# Editing an antibody Fv against a SpoVG family protein

Target, a SpoVG family protein from Candidatus Peregrinibacteria: MTDFQISDVRIIPVHPNGGLVAFASCIINRKLYLSSIAIHKKLDGSGLRLTYPTKKGSGKDFTIFHPLEPSLSKTMEEAVFAEYQRLYD

Starting antibody Fv: VH: QVQLQESGPGLVKPSETLSLTCTVSGGSISSLIDQWGWIRQPPGKGLEWIGSIYSSGTTYYNPSLKSRVTISVDTSKNQFSLKMNSMTAADTAVYYCARGARDDLYALLGRVTYFFFYWGQGTLVTVSS VL: QSALTQPPSVSGAPGQRVAISCTGSSADSGGGIIVHWYQQLPRTAPKLLIYGNKMLLSGVPDRFSGSQSGTSASLVITGLQPEDEADYFCQSYELSTGISVFGTGTKVTVL

Folding the sequences together gives this model.
């Protein structure tokens, strides 16, 4: 399935810390709630990027969730960044 | 920008019903995860949560006020409302509406919480003969 | 959790450290208290400073910090400034009942 609808994007801006500027949540296809998505300003000033929540395991971090398809990753970024810029520049 | 604005009468007679409406702009009240709250503050006193509603119509109320409070939502108008019966002088306060955001920081421990991120400017309601 | 108790007032000179406690009982799931902190300047709506005990909002100076131990949470202001003179409230939420509770409030006075 390549058609994903992203809705209910929520941005909570936080005190900047090493590039981190906000946390995001959203709903995919009005059925799946995703939260704790971090918004970072890139260090070179070239824009924003997302990171997905992790938990520590045996010597390394494991993502709790992340998009598998580049098209979903791009769709999520577009929706989240559009809402961030609309609210907070 | 998300904005909330209270509207309604500033003066209510004792024993009558207060009716306030909160109009939301810059965001949708139809959100599946947000709660929409009413909080009041008597002059010179602290904040008191009155109740909250979700877009589904599910409501939660302060137990001390529950018997005389009704909160409702109208998603087609992007509004939610407060009715409070049997007003007395003790109910004189600034009334705020607010958007409650879900905090999932502790969700992996089964702990979900809400905080009020966007607030209206408040409206003073005076109960006087 | 039916009440969150705060000291009625605290004071300090500019540059000093003040701390505001918020004391209640654990949520229905057990564990430590989780609170959010608000600043209210005179004749304005409350403004969220900190959520989840410790997460500072954008635009909040880093001289503000939050912590928790057991059934008590604390808001600390270091390097106190005249503009920090305000009322401060903690707030909690109980998932099992859907009830939100605000603390009793603390007036911070800058001497």
């Amino acid at each position: 399935m390549t058609d994903f609808q992203i809705s209910d994007v929520r941005i909570i801006p936080v005190h900047p810390n090493g590039g981190l500027v906000a946390f995001a949540s959203c709903i995919i296809n009005r059925k799946l709630y995703l939260s704790s998505i971090a918004i970072h300003k890139k260090l070179d000033g070239s824009g924003l990027r997302l990171t997905y929540p992790t938990k520590k395991g045996s010597g390394k971090d494991f993502t709790i969730f992340h998009p598998l398809e580049p098209s979903l990753s791009k769709t999520m970024e577009e929706a989240v960044f559009a809402e961030y810029q609309r609210l907070y520049d | 920008q998300v904005q909330l604005q209270e509207s309604g009468p500033g003066l209510v007679k004792p024993s009558e019903t207060l009716s306030l409406t909160c109009t939301v702009s810059g965001g949708s009240i139809s959100s599946l995860i947000d709660q929409w709250g009413w909080i009041r503050q008597p002059p010179g006193k602290g904040l008191e949560w009155i109740g909250s509603i979700y877009s589904s119509g599910t409501t939660y109320y302060n137990p001390s006020l529950k018997s005389r409070v009704t909160i409702s939502v109208d998603t087609s108008k992007n509004q939610f409302s407060l009715k409070m019966n049997s007003m007395t002088a003790a109910d004189t306060a600034v009334y705020y509406c607010a958007r409650g955001a879900r905090d999932d920081l502790y969700a992996l421990l089964g702990r979900v919480t809400y905080f009020f991120f966007y607030w209206g400017q408040g409206t003073l309601v005076t109960v006087s003969s | 959790q039916s009440a969150l108790t705060q000291p009625p007032s605290v004071s300090g000179a500019p540059g000093q450290r003040v701390a505001i406690s918020c004391t209640g009982s654990s949520a229905d799931s057990g564990g430590g208290i989780i609170v959010h902190w608000y600043q209210q300047l005179p004749r304005t709506a409350p403004k969220l400073l900190i959520y989840g005990n410790k997460m500072l909002l954008s635009g909040v100076p880093d001289r503000f910090s939050g912590s928790q131990s057991g059934t008590s949470a604390s808001l600390v202001i270091t390097g106190l400034q005249p503009e920090d003179e305000a009322d401060y409230f903690c707030q909690s939420y109980e998932l099992s009942t859907g009830i939100s509770v605000f603390g009793t409030g603390t007036k911070v006075t800058v001497l």

The prefixes H: and L: mark the antibody's heavy and light chains, each numbered sequentially, and unprefixed residues belong to the target. All structures and binding effects were computed, not measured.

The site centred on a strand bearing R10, I12 and P13 and the adjoining loop with V14 and H15. It extended to F23, I27 and Y33 in other strands, S35 and I64 in loops, and R86 and Y88 in a helix.

## H:S31K and H:D34Y

In CDR-H1, H:S31 grazed D8 and H:D34 formed a salt bridge with R10. The first candidate scored far below the starting design and had no reliable pose. Losing the acidic partner of R10 was a plausible cause, though the lysine may have contributed.

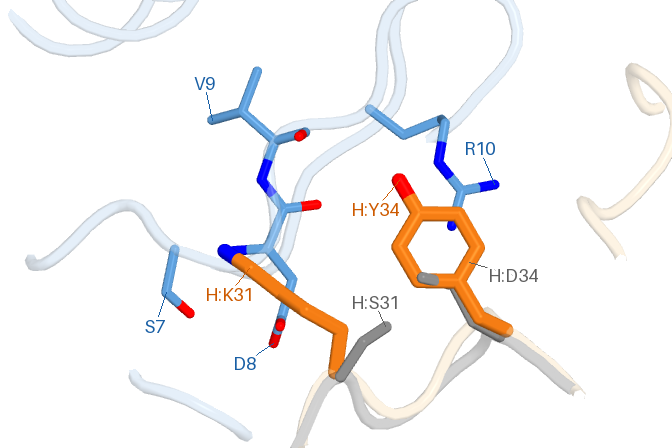
H:D34Y and H:S31K near D8 and R10, overlaid on the earlier pose, with old side chains gray, new ones orange and target residues blue. Only one of the repeated predictions is pictured each time, with dashes for its possible hydrogen bonds; the text follows the consensus of the predictions, so the two can differ.

## H:I33L and L:L56R

H:I33 packed against Y33, while L:L56 in CDR-L2 lay against H15 and shared a backbone hydrogen bond with it. Predicted affinity fell. The model could not place this candidate confidently, leaving the cause unclear.

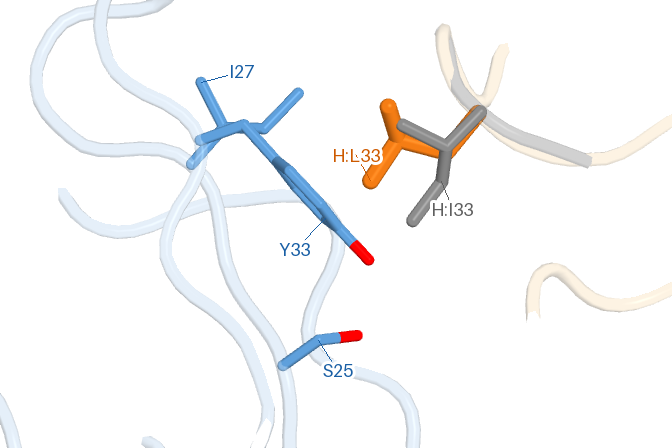
H:I33L with S25, I27 and Y33.

## H:R102P, L:Y51W and L:S58D

H:R102 in CDR-H3 rested on Y33, and framework residue L:Y51 on I12 and V14. L:S58 touched P13 and V14, bonding backbone to backbone with P13. By the model, this candidate was far less likely to bind. No dependable pose emerged, but proline could have distorted the loop, or the added bulk and charge could have disturbed the light-chain contacts.

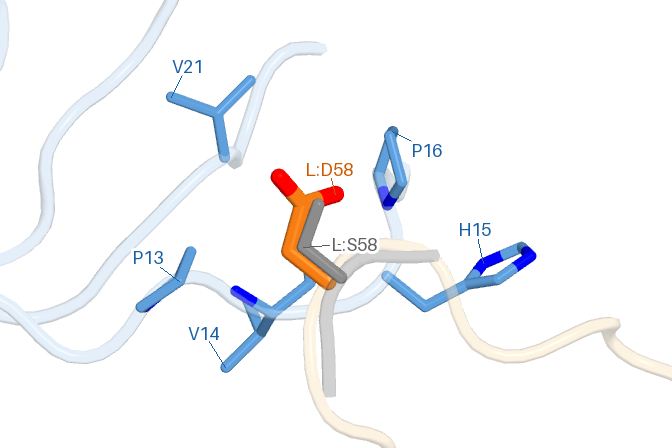
L:S58D near P13, V14 and H15, overlaid on the earlier pose.

## H:D34V and H:R99H

These edits replaced the salt-bridging H:D34 and a CDR-H3 arginine that only brushed R10. The candidate scored below the starting design, with an uncertain pose. Valine, like tyrosine, cannot pair with a positive charge, which again suggested a role for the aspartate.

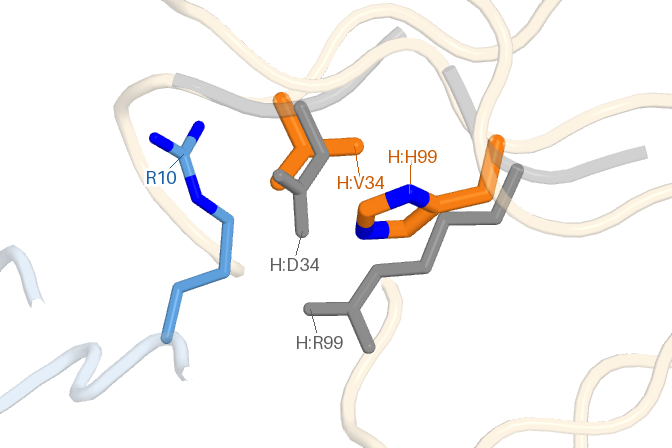
H:D34V and H:R99H beside R10.

## H:L32M, H:D104L and H:L108N

H:L32 contacted I27 and H:L108 contacted I64, while H:D104 packed against and hydrogen-bonded to Y33 and S35. Predicted affinity fell sharply, and no trustworthy pose remained. Removing polar bonds and a hydrophobic contact together may have cost too much.

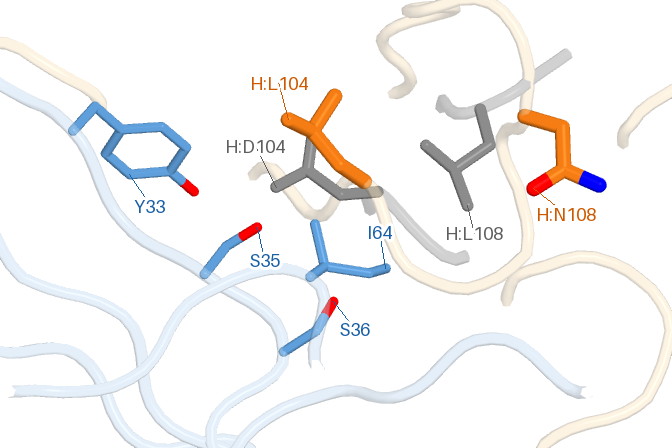
H:D104L and H:L108N with Y33, S35, S36 and I64.

## H:S31H and H:D104F

H:S31 had scarcely reached D8, whereas H:D104 engaged both Y33 and S35. The candidate scored about level with the starting design and was not kept. Histidine packed on D8 and bonded to its backbone. Phenylalanine lay against S35 and S36, its backbone bonding to S36, while L:D62 left H15. The new contacts apparently offset the lost ones.

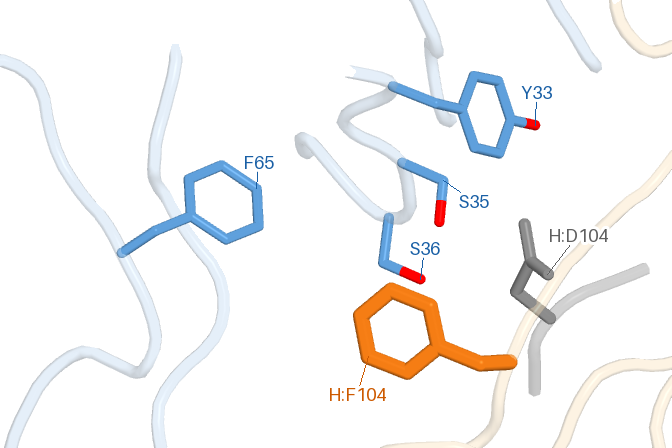
H:D104F with Y33, S35 and S36.

## H:D104W and H:F115L

H:D104, the partner of Y33 and S35, was edited alongside H:F115, which packed on I12. The model rated this candidate less likely to bind and gave it no firm pose. Tryptophan may have been too large, or leucine may have covered I12 less well.

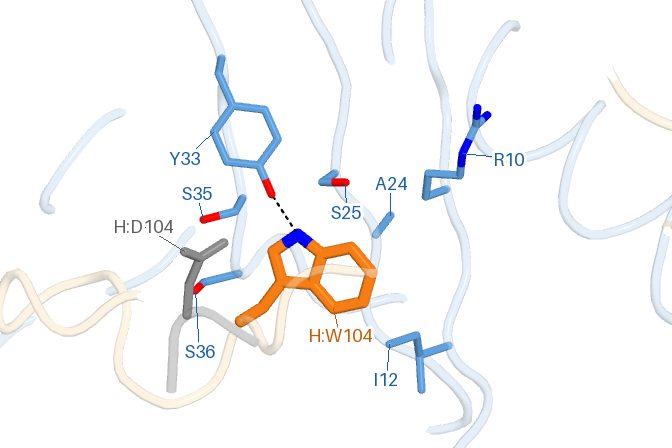
H:D104W with Y33, S35, S36 and neighbouring residues.

## H:S31N and H:L32A

H:S31 lay at the edge of D8, and H:L32 against I27. Predicted affinity was essentially unchanged, and the starting design was retained. Asparagine packed on D8, while alanine only skimmed D8 and I27. H:I33 gained contact with I27, perhaps covering for the missing leucine.

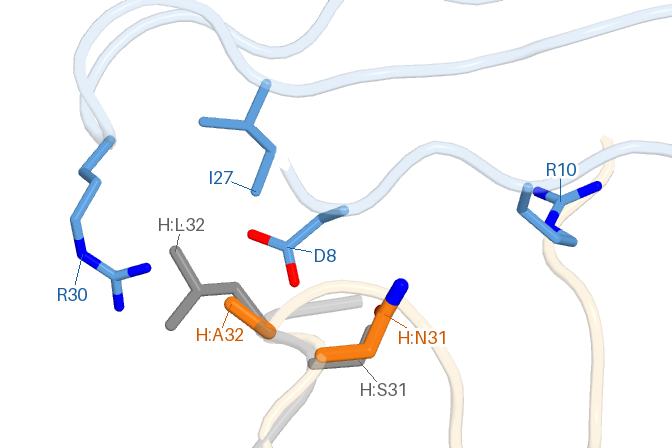
H:L32A and H:S31N with D8, R10, I27 and R30.

## H:L32R, H:S55A and H:A101F

H:L32 touched I27 and H:A101 touched R10, while H:S55 in CDR-H2 had no lasting target contact. Predicted affinity rose greatly, making this the best design so far, and all three edits were carried forward.

Arginine packed on R30 and hydrogen-bonded to its backbone. Phenylalanine spanned R10 and I12, a suitable setting because an aromatic ring can lie against both arginine and hydrocarbon. H:A55 made no steady contact. These gains probably outweighed the lost contacts of H:F117 with I12, L:Y51 with V14 and L:D62 with H15, though no edit was tested alone.

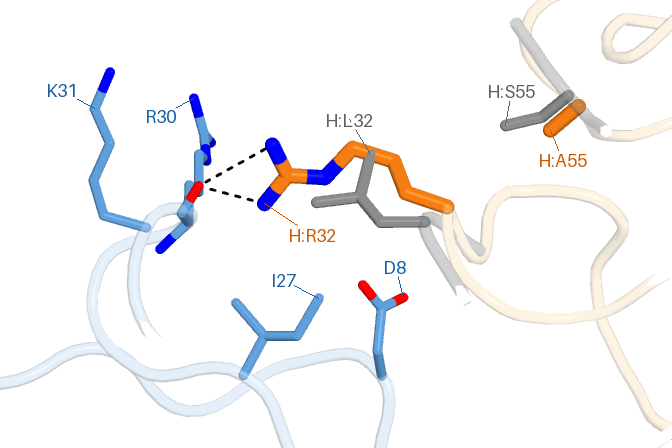
H:L32R and H:S55A with D8, I27, R30 and K31.

## H:R32S, L:L56E and L:L57I

H:R32 engaged R30, L:L56 engaged H15, and L:L57 loosely bordered I12 through H15. This candidate scored far below the best design so far. Serine lost R30 and only grazed I27, glutamate kept the backbone bond to H15 without the packing, and isoleucine stayed loose. L:D62 gained a bond to H15, but H:Y118 lost its bond to Y88. Thinner contact on both chains probably explained the drop.

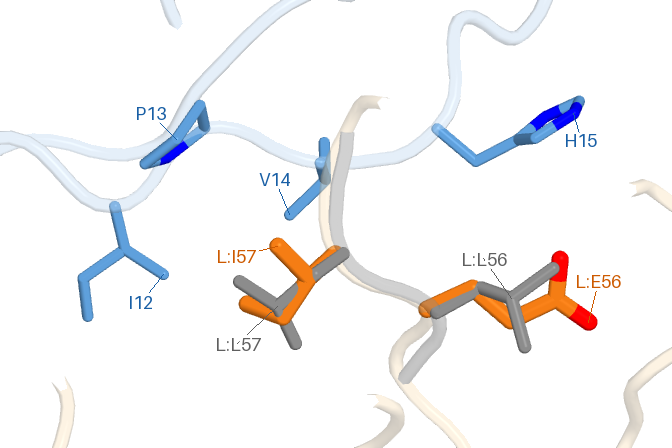
L:L56E and L:L57I along I12, P13, V14 and H15.

## H:F101I, H:Y118S and L:L57P

H:F101 covered R10 and I12, H:Y118 hydrogen-bonded to Y88, and L:L57 lightly touched the stretch around P13. The candidate was much less likely to bind, by the model, and its pose was unresolved. Two aromatic side chains were gone, and proline may also have strained CDR-L2.

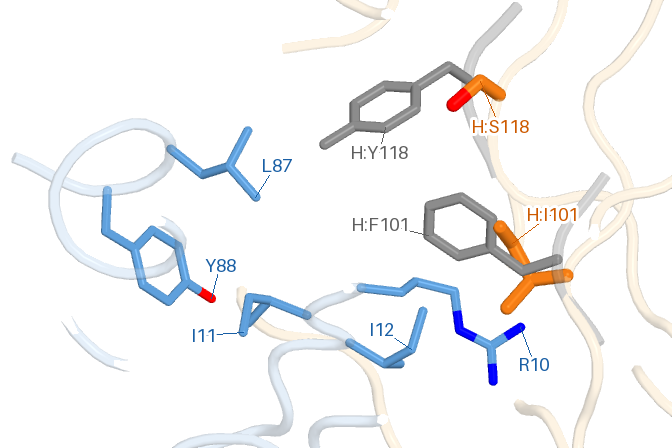
H:F101I and H:Y118S with R10, I12, L87 and Y88.

## L:L56R and L:L57I

L:L56 sat against H15, and L:L57 made only glancing contacts. Predicted affinity held roughly steady, so neither edit was adopted. Arginine preserved both the backbone bond and the packing at H15, probably through its long hydrocarbon stem, and isoleucine remained loose. L:Y51 regained V14, while H:R32 stopped packing on R30. L:L56R was thus tolerated here, unlike in its earlier pairing with H:I33L.

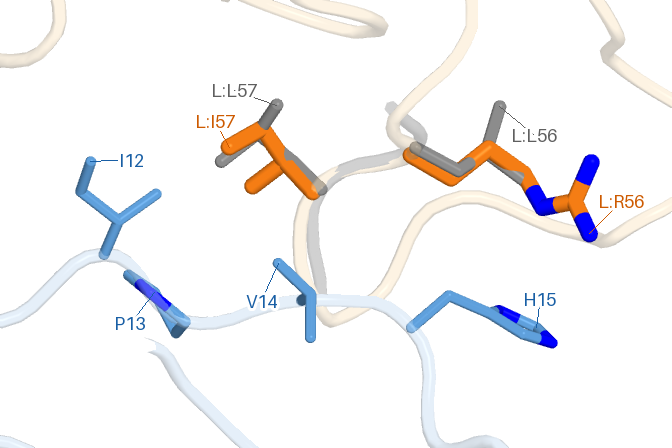
L:L56R and L:L57I beside I12, P13, V14 and H15.

## H:D34E and L:L56F

H:D34 paired with R10, and L:L56 packed on H15. A steep fall in predicted affinity followed. Glutamate hardly contacted R10 despite keeping the charge, suggesting that the salt bridge depended on side-chain length. Phenylalanine kept only the backbone bond to H15, so either edit could have been responsible. L:D62 gained a bond to H15, and H:R32 lost its packing on R30.

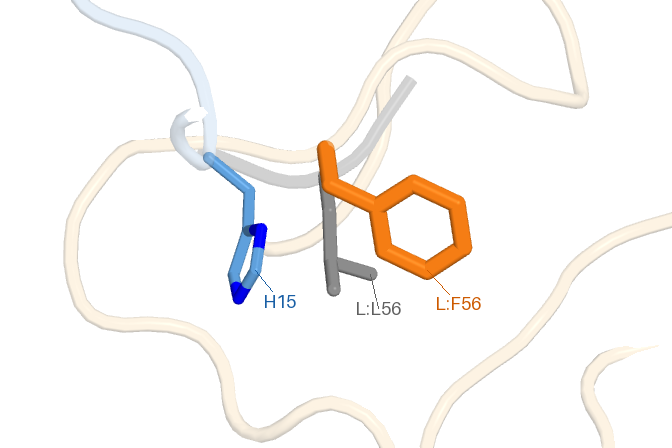
L:L56F beside H15.

## H:R102S, H:L108F and H:Y118Q

H:R102 packed on Y33 and bonded through its backbone to R10, H:L108 touched I64, and H:Y118 bonded to Y88. The candidate scored far below the best design so far. Serine kept the backbone bond and added bonds to R10 and Y33, but phenylalanine and glutamine made no steady contacts. H:D104 loosened its hold on Y33 and S35, and H:R32 on R30, although L:D62 returned to H15. The new contacts apparently could not offset such widespread losses.

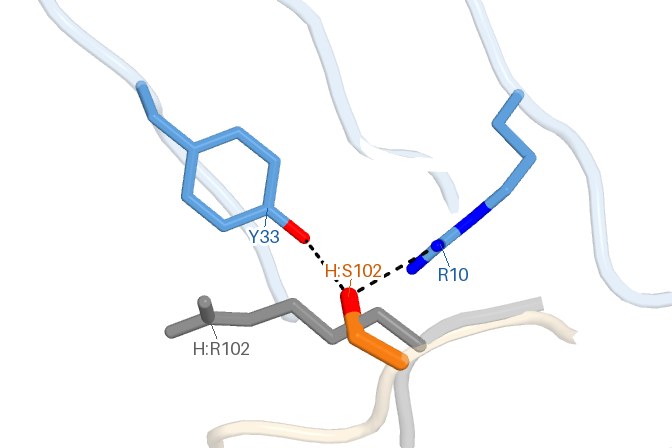
H:R102S with R10 and Y33.

## H:I33V and L:S58N

H:I33 rested on Y33, and L:S58 on P13 and V14. By the model, this candidate was about as likely to bind as the best design so far, which was retained. Both replacements preserved those contacts, including the backbone bond to P13, probably because the size changes were modest. L:Y51 regained V14, and H:R32 ceased packing on R30.

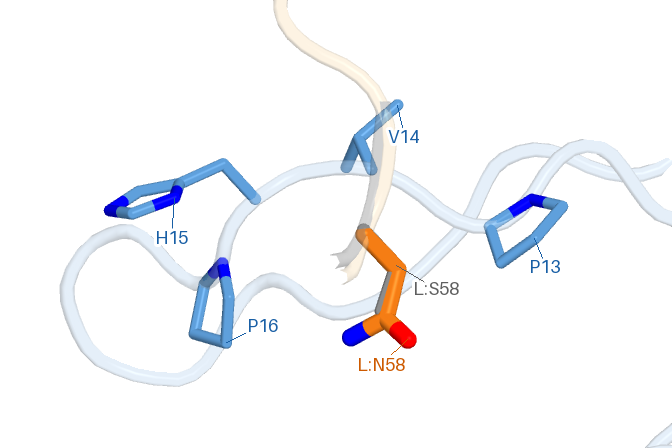
L:S58N with P13, V14, H15 and P16.

## H:L108F, H:F117I and L:S58T

H:L108 packed on I64, H:F117 on P13, and L:S58 on P13 and V14. Predicted affinity fell a long way. Phenylalanine again failed to hold I64, and isoleucine only grazed P13. Threonine kept P13 but traded packing on V14 for a bond to its backbone.

Around R10, H:S31 gained a hydrogen bond and H:D34 gained packing, but H:R102 lost its backbone bond and H:R99 brought a like charge close. H:R32 also lost its packing on R30. Poorer hydrophobic contact and charge repulsion were plausible causes.

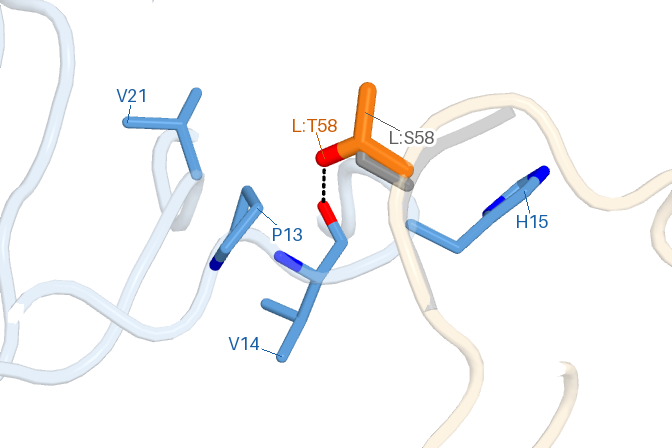
L:S58T with P13, V14, H15 and V21.

## H:Y54T and L:L57M

H:Y54 in CDR-H2 had no persistent target contact, and L:L57 only skirted I12 through H15. This candidate scored above the best design so far and replaced it, carrying both edits forward. Methionine packed on I12 and P13, its flexible, unbranched chain perhaps reaching a surface that leucine and isoleucine had not. Threonine made no steady contact, though an indirect effect remained possible. H:R32 shifted its packing from R30 to I27.

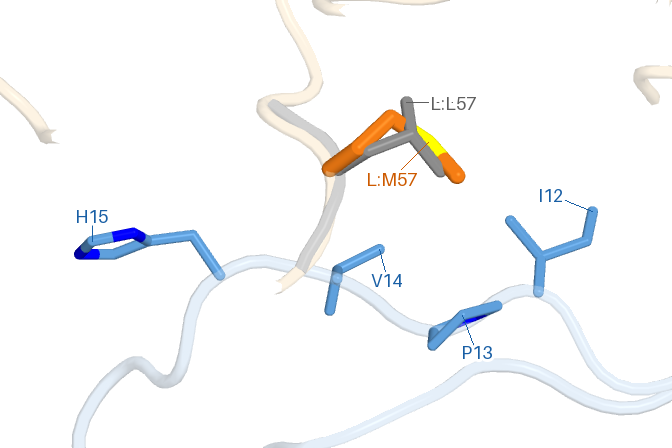
L:L57M with I12, P13, V14 and H15.

## H:R32V, H:F101D and L:Y51N

H:R32 packed on I27 and bonded to the R30 backbone, H:F101 covered R10 and I12, and L:Y51 covered I12 and V14. The model found this candidate far less likely to bind. Aspartate formed a salt bridge with R10 and still touched I12, but valine scarcely reached I27 and asparagine had no stable contact.

H:S31 gained packing on D8 and L:M55 on V14, while H:D104 lost it on S35, H:L108 on I64 and L:M57 on I12. The extra charge pair apparently could not replace the packing of three large side chains.

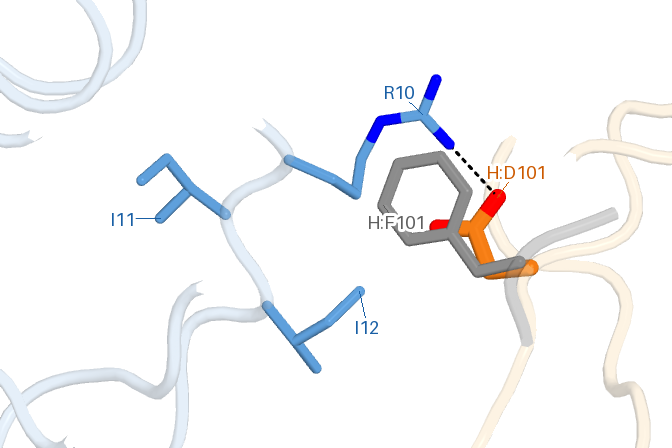
H:F101D with R10, I11 and I12.

## The final design

The best design overall carried H:L32R, H:Y54T, H:S55A, H:A101F and L:L57M. It scored far above the start and had a confidently predicted interface.

Final sequence: VH: QVQLQESGPGLVKPSETLSLTCTVSGGSISSRIDQWGWIRQPPGKGLEWIGSITASGTTYYNPSLKSRVTISVDTSKNQFSLKMNSMTAADTAVYYCARGFRDDLYALLGRVTYFFFYWGQGTLVTVSS VL: QSALTQPPSVSGAPGQRVAISCTGSSADSGGGIIVHWYQQLPRTAPKLLIYGNKMLMSGVPDRFSGSQSGTSASLVITGLQPEDEADYFCQSYELSTGISVFGTGTKVTVL

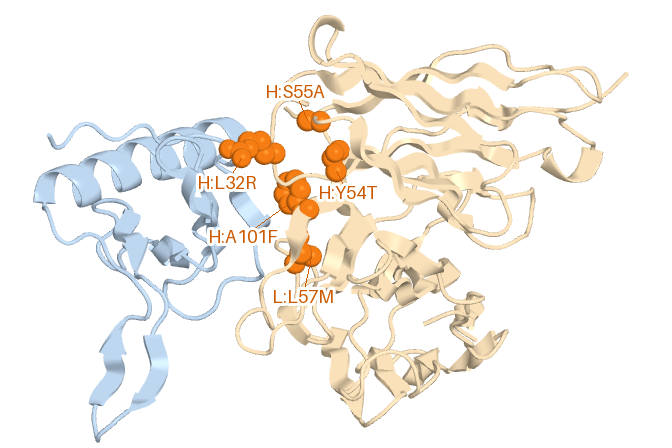
The final complex, with the target pale blue, the binder pale orange and side chains that differ from the start as orange spheres.

## What the target wants from a binder

The predictions favored broad hydrophobic coverage of I12, P13 and V14, supplied by aromatic residues at H:101, H:115, H:117 and L:51 and methionine at L:57. R10 was best served by aspartate at H:34 and phenylalanine at H:101, and arginine at H:32 reached both I27 and the R30 backbone. CDR-L2 made backbone bonds to P13 and H15, with leucine or arginine at L:56 packing on the histidine. Leucine at H:108 and tyrosine at H:118 held I64 and Y88.

Some substitutions at H:31, H:33, H:104 and L:58 were tolerated without predicted gain. The predictions argued against replacing H:D34, even with glutamate, putting phenylalanine at H:108, introducing proline into the contact loops, or trading large packing residues for small polar ones. Because edits always came in groups, these preferences remained inferences.